# Reading a minibinder against RsbW, one mutant at a time

The target is the serine-protein kinase RsbW from Desulfovibrionaceae.

Target sequence: MARIMLPARVDSCAPAMEFLREHLAADHAGILGFVELAVEELLVNVATYAYAGPCPQEGDRNAHWGQMELGFKRVSMDSAPFLCVWIRDWGTSFDPFMETATPDTSLAAEERPIGGLGVHLVKNVSAHHCYSGDDGTNTIELYFQLARDEN

Starting minibinder sequence: MKNLTKAEAIEEMKRQARKVRHSSYATFVEMRDRLLHIAAREYGFTIEELISLALQLRAVRFEPN

The predicted pose of the binder on its target:
């Protein structure tokens, strides 16, 4: 398990990719390209849209404003090994995987295209995905199946 | 115009990505996203072909000079 905190800017893609390669290239080379592709799409999405609205001027949510977290951990699901990769931000709540969740589409359509090509690619390179939007925190988890014959 | 095969389109798209490979990361990603949309809408790339193209375009940024 490891994590990194980065500014929510597109320029953070380079250090994010260095972080993933540093921790995953030796043992998980077979999925690294897919992980990098998915993280790049989600990071660009966070950098572009999560903090587009005004910063809340109250409360401790401002401590993480403009930041994002990238992390990973190995998990077992149904006796099969997976890599769980997550991206977290503290911006505007939005589930990019939901196609029918927004009754007022005018603002969402302007700021975050729903069902865009990038999200479609993320769904198809990961085995599973999950969004959580609790307490002013957005977390997306992606799951990539690992080879069983390590160690 | 649409006289290219998918293979020829991939090479042309890689050539276009090379023009911005030294630009800011944001500029490169905008070009990549535009190219992926063209591949999907105008050349009918399947999801597997789009993933392969996305990986190839990403690799362009790391080519030697």
């Amino acid at each position: 398990m490891a994590r990194i905190m980065l500014p929510a800017r597109v320029d953070s893609c380079a250090p994010a990719m260095e972080f993933l390669r540093e921790h995953l290239a030796a043992d998980h080379a077979g999925i690294l390209g897919f992980v990098e592709l998915a993280v790049e799409e989600l990071l660009v999405n966070v950098a572009t849209y999560a903090y587009a609205g005004p910063c809340p001027q109250e409360g401790d949510r401002n401590a993480h404003w403009g930041q994002m977290e990238l992390g990973f951990k190995r998990v077992s699901m149904d006796s099969a090994p997976f890599l769980c990769v997550w991206i977290r931000d503290w911006g505007t709540s939005f589930d990019p995987f939901m196609e029918t969740a927004t009754p007022d589409t005018s603002l969402a359509a302007e700021e975050r295209p729903i069902g865009g090509l990038g999200v479609h690619l993320v769904k198809n390179v990961s085995a599973h995905h999950c969004y959580s939007g609790d307490d002013g925190t957005n977390t997306i988890e992606l799951y990539f199946q690992l080879a069983r014959d390590e160690n | 115009m649409k006289n290219l095969t998918k293979a020829e389109a991939i090479e042309e798209m890689k050539r276009q990505a090379r023009k911005v490979r030294h630009s800011s990361y944001a500029t490169f990603v905008e070009m990549r996203d535009r190219l992926l949309h063209i591949a999907a809408r105008e050349y009918g790339f399947t999801i597997e072909e789009l993933i392969s193209l996305a990986l190839q375009l990403r690799a362009v940024r790391f080519e030697p000079n």

Every structure and outcome here is a computed prediction, not a measurement.

## 1. L55A/R58E

On the binder's third helix, L55 rests against target G33, F34 and L37. Binder R58 touches target M17, forms salt bridges with E36 and E40, and lies near R21. Should we worry that L55A/R58E might wreck binding?

Result: Yes, binding is predicted to be far worse than for the starting design.

The mutant cannot be placed reliably. Alanine probably gives up hydrophobic packing while glutamate faces an acidic patch, but their effects cannot be separated here.

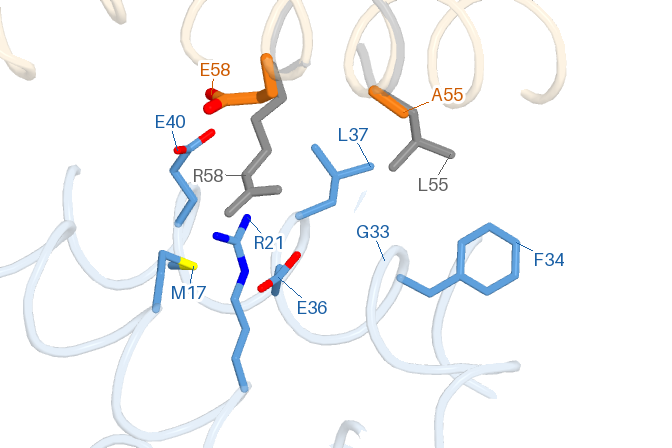
L55A/R58E laid onto the earlier design's pose, with old side chains gray, new ones orange, and target residues, including F34, E36, L37 and E40, blue. Here and below, any dashes link polar atoms that lie close in one sampled model; only those that persist from model to model count as bonds in the text.

## 2. I51N/F62E

Also on the third helix, binder I51 nestles against target F34, N124 and V125, while binder F62 has no lasting partner. How does I51N/F62E change binding?

Result: It erodes predicted binding, so the starting design stays.

No dependable bound structure emerges. A polar asparagine may suit the largely greasy site poorly, though the added glutamate could also contribute.

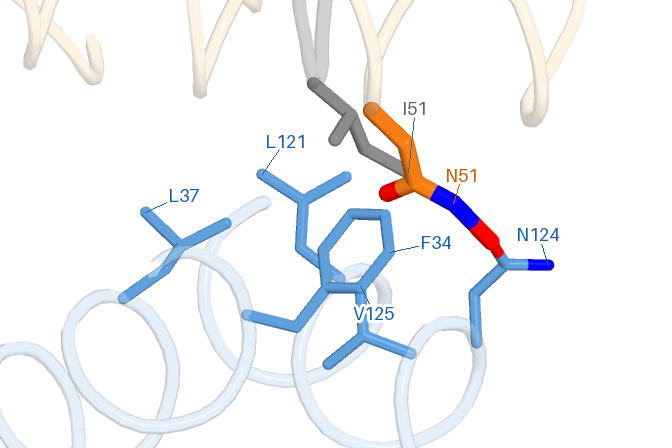
I51N beside target F34, N124 and V125.

## 3. R58V

This substitution trades the binder arginine that reaches target M17, E36 and E40 for a short, branched valine. How does R58V affect the thermodynamic favourability of binding?

Result: It is predicted to go down, and arginine stays.

The mutant's position on the target is uncertain. Valine may be too short to cover this surface, and it is also less comfortable in a helix.

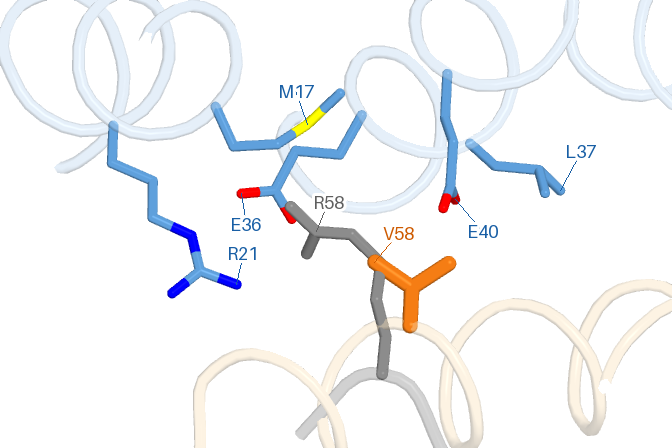
R58V with target M17, E36, L37 and E40.

## 4. F62R

Binder F62, near the end of the third helix, makes no consistent contact. Would F62R be likely to compromise the binder's hold?

Result: Unlikely; the hold is predicted to tighten, making this the best design so far.

Binder R58 gains contact with target L37, while the new R62 sits near the similarly charged target R21. That pairing does not explain a gain. Removing an exposed hydrophobic ring or subtly shifting the helix might help.

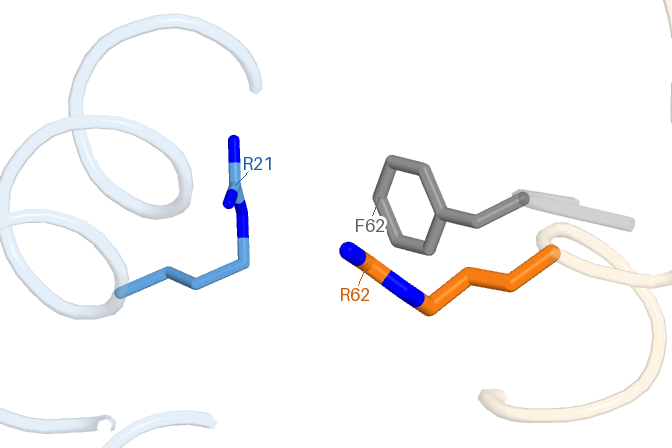
F62R near target R21.

## 5. R32K

On the binder's second helix, R32 forms salt bridges with target E40 and E41. Briefly, what does R32K do to binding?

Result: It greatly improves predicted binding, and K32 joins R62 in the best design so far.

Lysine keeps the same salt bridges, and binder R58 picks up packing against target E40. The slimmer charged tip may fit better between the glutamates, although such similar contacts hardly account for so large a gain.

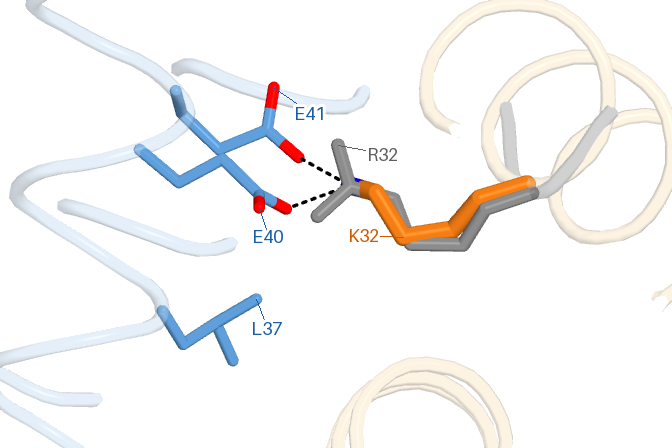
R32K with target L37, E40 and E41.

## 6. A54L/R62E

Binder A54, on the third helix, touches target L37. Binder R62 remains near target R21 and now forms a salt bridge with E36. Is there reason to fear A54L/R62E?

Result: Yes, binding is predicted to worsen, and neither substitution is kept.

L54 still meets target L37, and E62 pairs with target R21. Elsewhere, binder V29 shifts from target E40 to V44, while binder I51 and R58 lose target N124 and L37, respectively. The bulkier leucine may nudge the helices out of place, but it is not tested alone.

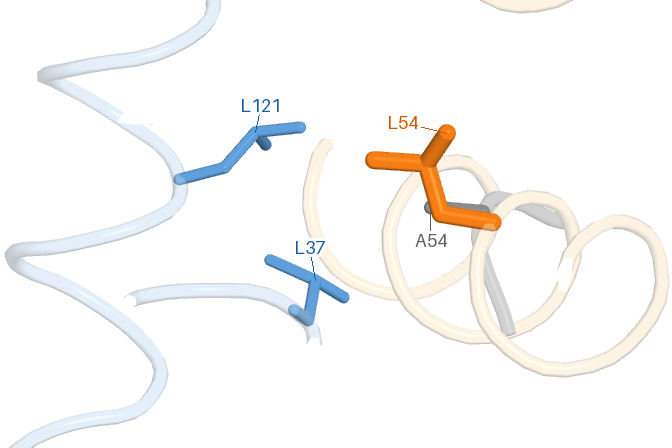
A54L beside target L37 and L121.

## 7. R58M

Binder R58 now lies along target E36, L37 and E40, with salt bridges to the glutamates. How, in short, does R58M change binding?

Result: It leaves predicted binding about as it is, and is not adopted here.

Methionine covers the same residues without a charge, and binder Y25 gains a backbone hydrogen bond to target D11. Set beside valine's result, this suggests that reach and packing matter more here than salt bridges.

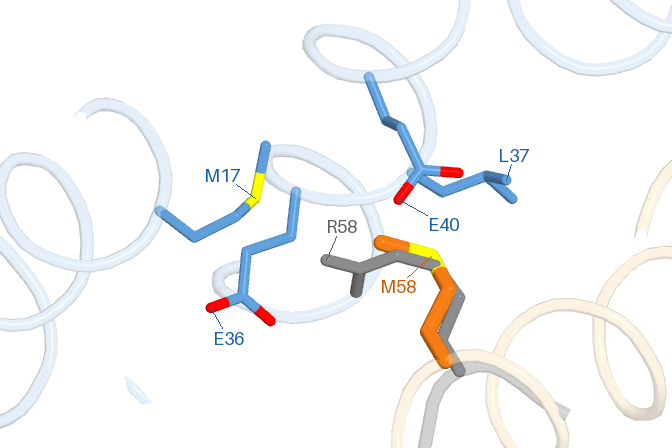
R58M with target M17, E36, L37 and E40.

## 8. H37N/R62Y

Binder H37, on the second helix, leans on target L117, while binder R62 pairs with target E36 near R21. What does H37N/R62Y do to the favourability of binding?

Result: It is predicted to be essentially unaffected, so the best design so far stands.

N37 only grazes target L117, and Y62 rests against target R21. Either the old contacts contribute little, or small gains and losses cancel.

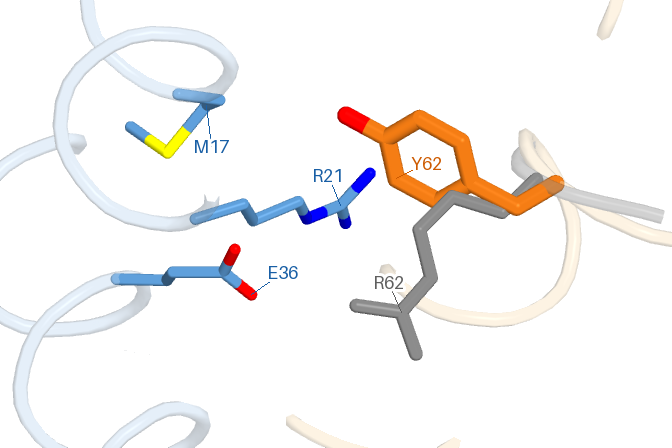
R62Y with target M17, R21 and E36.

## 9. D33S

Binder D33, on the second helix, holds a negative charge close to target E41. Is D33S likely to loosen the binder's grip?

Result: No, the modelled grip stays about the same, and D33 remains.

Serine removes the like-charge pairing and brushes target I114, while binder V29 gains contact with target V44. The repulsion is probably mild to begin with.

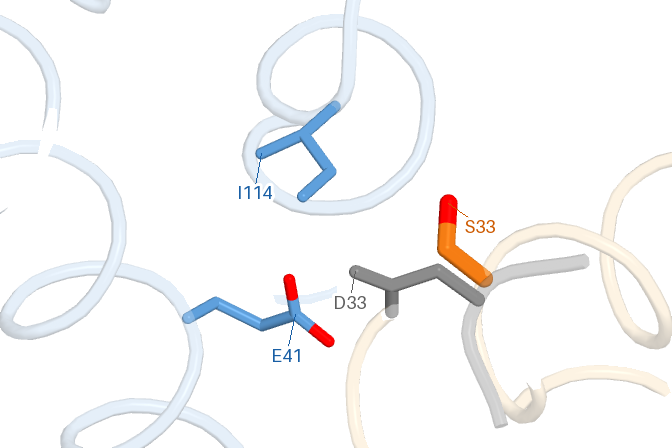
D33S near target E41 and I114.

## 10. V29R/I47L

Binder V29, on the second helix, touches target E40. Binder I47, on the third, sits against target H120, L121 and N124. In brief, what happens to binding with V29R/I47L?

Result: It is predicted to be severely impaired, and the mutant is dropped.

The new contacts look attractive: R29 touches target V44 and forms salt bridges with E40 and E41, L47 keeps isoleucine's partners, and binder I51 gains target L121. However, binder A26 and R58 lose packing against target V10 and E40, respectively. Arginine may crowd the glutamates already serving binder K32, or leucine's shape may fit less well.

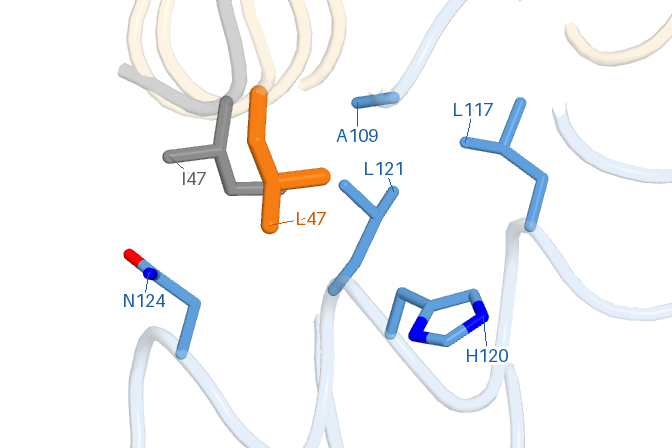
I47L among target L117, H120, L121 and N124.

## 11. F28K/R58M

Binder F28, on the second helix, has no stable target contact, while binder R58 spans target E36, L37 and E40. Should we worry about binding with F28K/R58M?

Result: No, binding is expected to strengthen, and both substitutions enter the best design so far.

M58 preserves the packing, binder R61 gains a salt bridge with target E40, and binder V29 reaches target V44. Since R58M alone is neutral, F28K appears to matter, either by itself or together with methionine. K28 has no steady partner on the target, so its effect is presumably indirect.

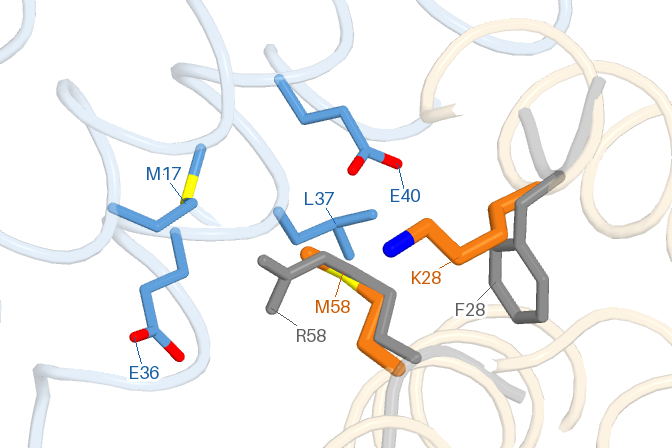
F28K/R58M, with target M17, E36, L37 and E40.

## 12. R62D

Binder R62 now touches target R21 as well as pairing with E36. Put simply, how does reversing its charge with R62D change binding?

Result: It leaves computed binding much as it is, and R62 stays.

Aspartate makes no lasting contact, which suggests that the salt bridge to target E36 is dispensable in this design.

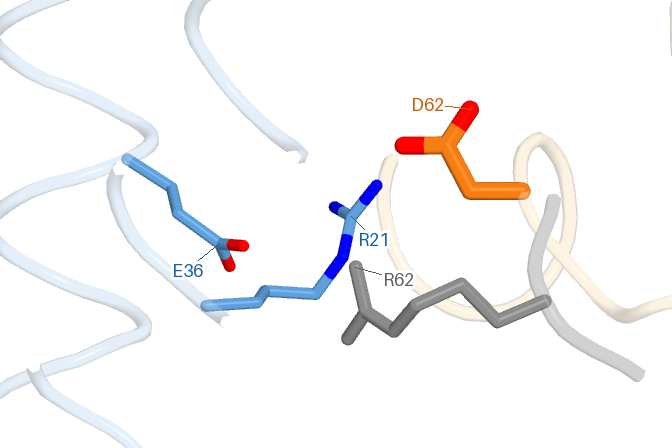
R62D near target R21 and E36.

## 13. M58E/R61T

Binder M58 covers target E36, L37 and E40, and binder R61, a turn further along, pairs with E40. How does the favourability of binding respond to M58E/R61T?

Result: It falls in the prediction, so M58 and R61 are retained.

E58 finds a salt bridge with target R21 but sits near the negative E40, and T61 loses touch with the target. Binder K32 also loses its bridge to target E41, and binder L55 and R62 come away from target L37 and R21. Charge repulsion and the missing arginine could both be responsible.

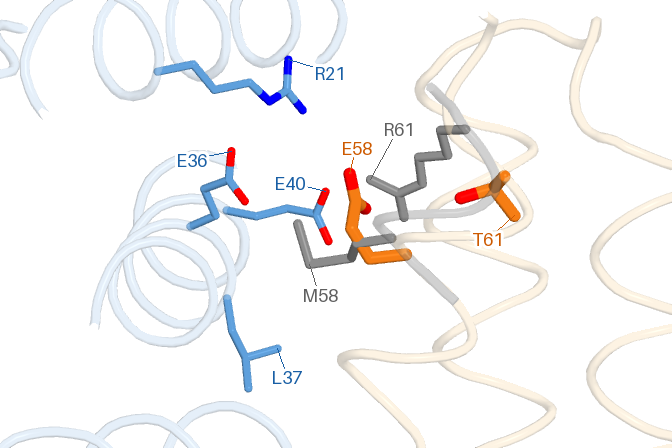
M58E/R61T with target R21, E36, L37 and E40.

## 14. R62Y

Tyrosine, this time on its own, replaces the binder arginine that contacts target R21 and E36. Would R62Y compromise the hold?

Result: Unlikely; the predicted hold is about the same, and the substitution is not kept.

The ring lies against target R21. Losing a salt bridge may be offset by relief from like-charge repulsion, or neither may matter much.

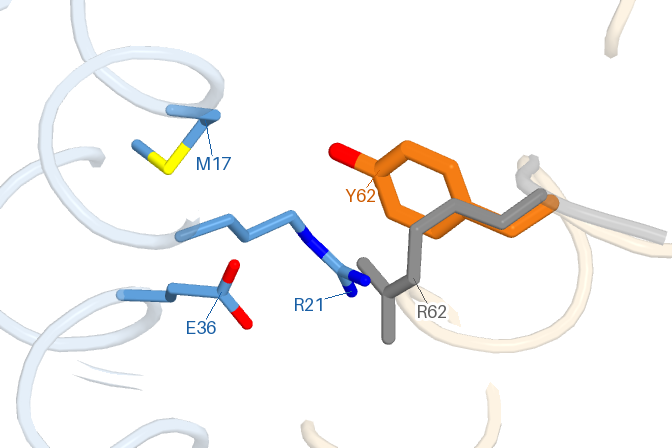
R62Y beside target M17, R21 and E36.

## 15. H37L

Binder H37 now rests on target I114 and L117. Briefly, what does H37L mean for binding?

Result: No appreciable effect is predicted, and histidine remains.

Leucine only skims target L117. As with asparagine, contact thins at no clear cost, suggesting a peripheral position.

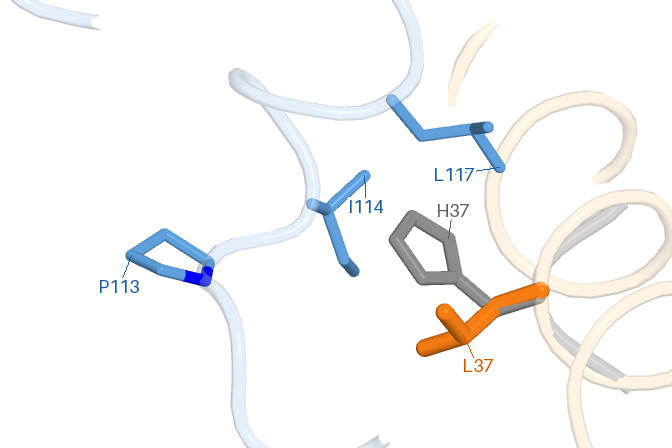
H37L near target P113, I114 and L117.

## 16. R62S

A small polar serine replaces binder R62, the neighbour of target R21 and E36. Should R62S be a concern?

Result: No, it seems to leave predicted binding alone, and the best design so far is unchanged.

Like aspartate, serine finds no regular partner. The rest of the interface apparently manages without one here.

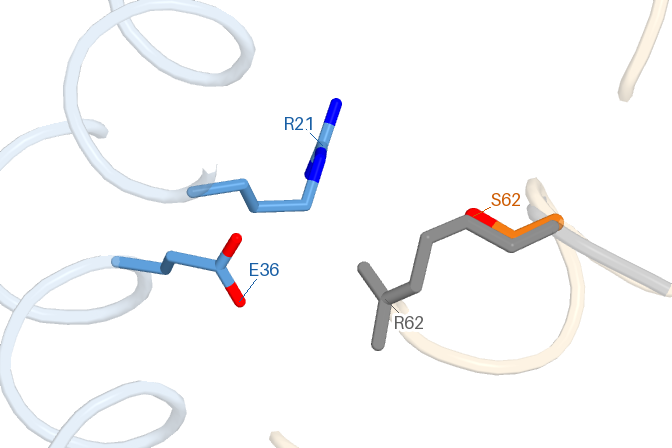
R62S with target R21 and E36.

## 17. R62A

Alanine cuts the binder side chain that reaches target R21 and E36 down to a methyl group. How does R62A change binding?

Result: Modelled binding stays roughly level, and R62 is carried on.

A62 makes no persistent contact. This tolerance suggests that the earlier gain from F62R reflects the loss of phenylalanine, or depends on that earlier sequence.

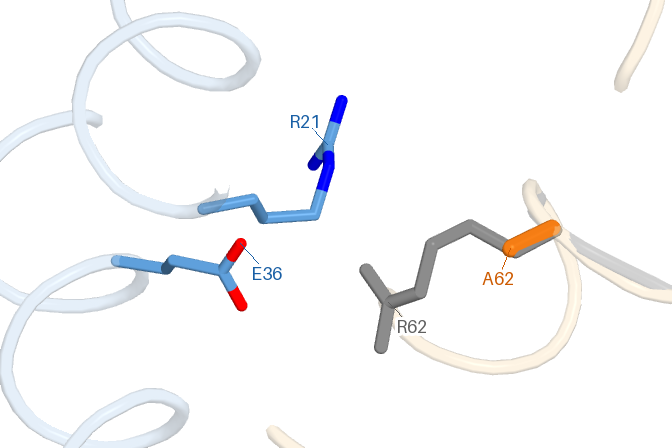
R62A near target R21 and E36.

## 18. A26S

Binder A26, on the second helix, now makes only glancing contact with target V10. How does A26S affect the favourability of binding?

Result: It is computed to be about the same, so alanine stays.

Serine touches target V10 just as lightly, and its hydroxyl appears to add nothing.

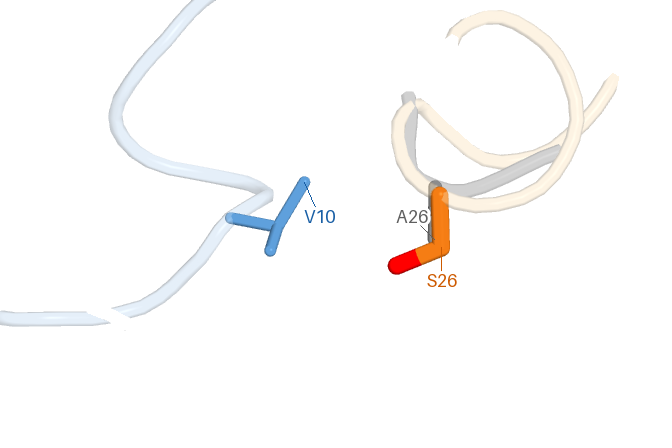
A26S beside target V10.

## What this target wants from a binder

The best design overall carries F28K/R32K/R58M/F62R. It is predicted to bind far better than the start, with a confidently modelled interface.

Final sequence: MKNLTKAEAIEEMKRQARKVRHSSYATKVEMKDRLLHIAAREYGFTIEELISLALQLMAVRREPN

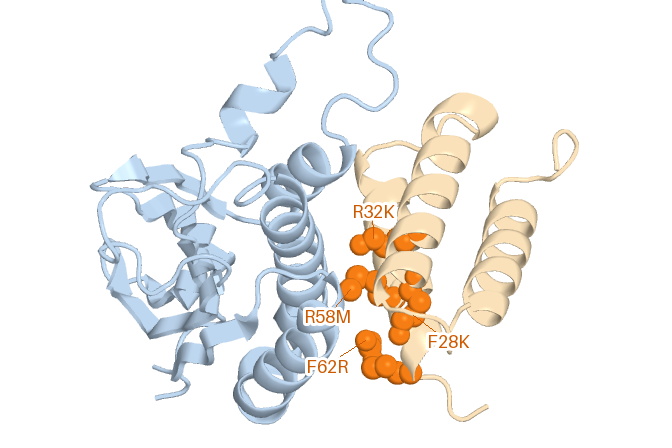
The whole final complex, with the target pale blue, the binder pale orange, and side chains that differ from the start as orange spheres.

The predictions favor a hydrophobic face on the binder's third helix. I47 and I51 meet the target stretch from H120 to V125, while binder I51, A54 and L55 cover the patch around target F34 and L37. Binder position 58 suits a long side chain, methionine or arginine.

They also favor positive charge facing target E40 and E41, with lysine preferred to arginine at binder position 32 and R61 pairing with E40. Nearby, binder Y25 packs against target V10, C13 and A14 and hydrogen-bonds to E40, though no mutant tests it. Binder K28 helps in the company of M58, while positions 26, 33, 37 and, in the final design, 62 tolerate the substitutions tried.

The predictions disfavor valine at binder position 58. With less certainty, because these substitutions come in pairs, they also argue against glutamate there, a polar residue at 51, a small one at 55, extra bulk at 29 or 54, leucine at 47 and threonine at 61.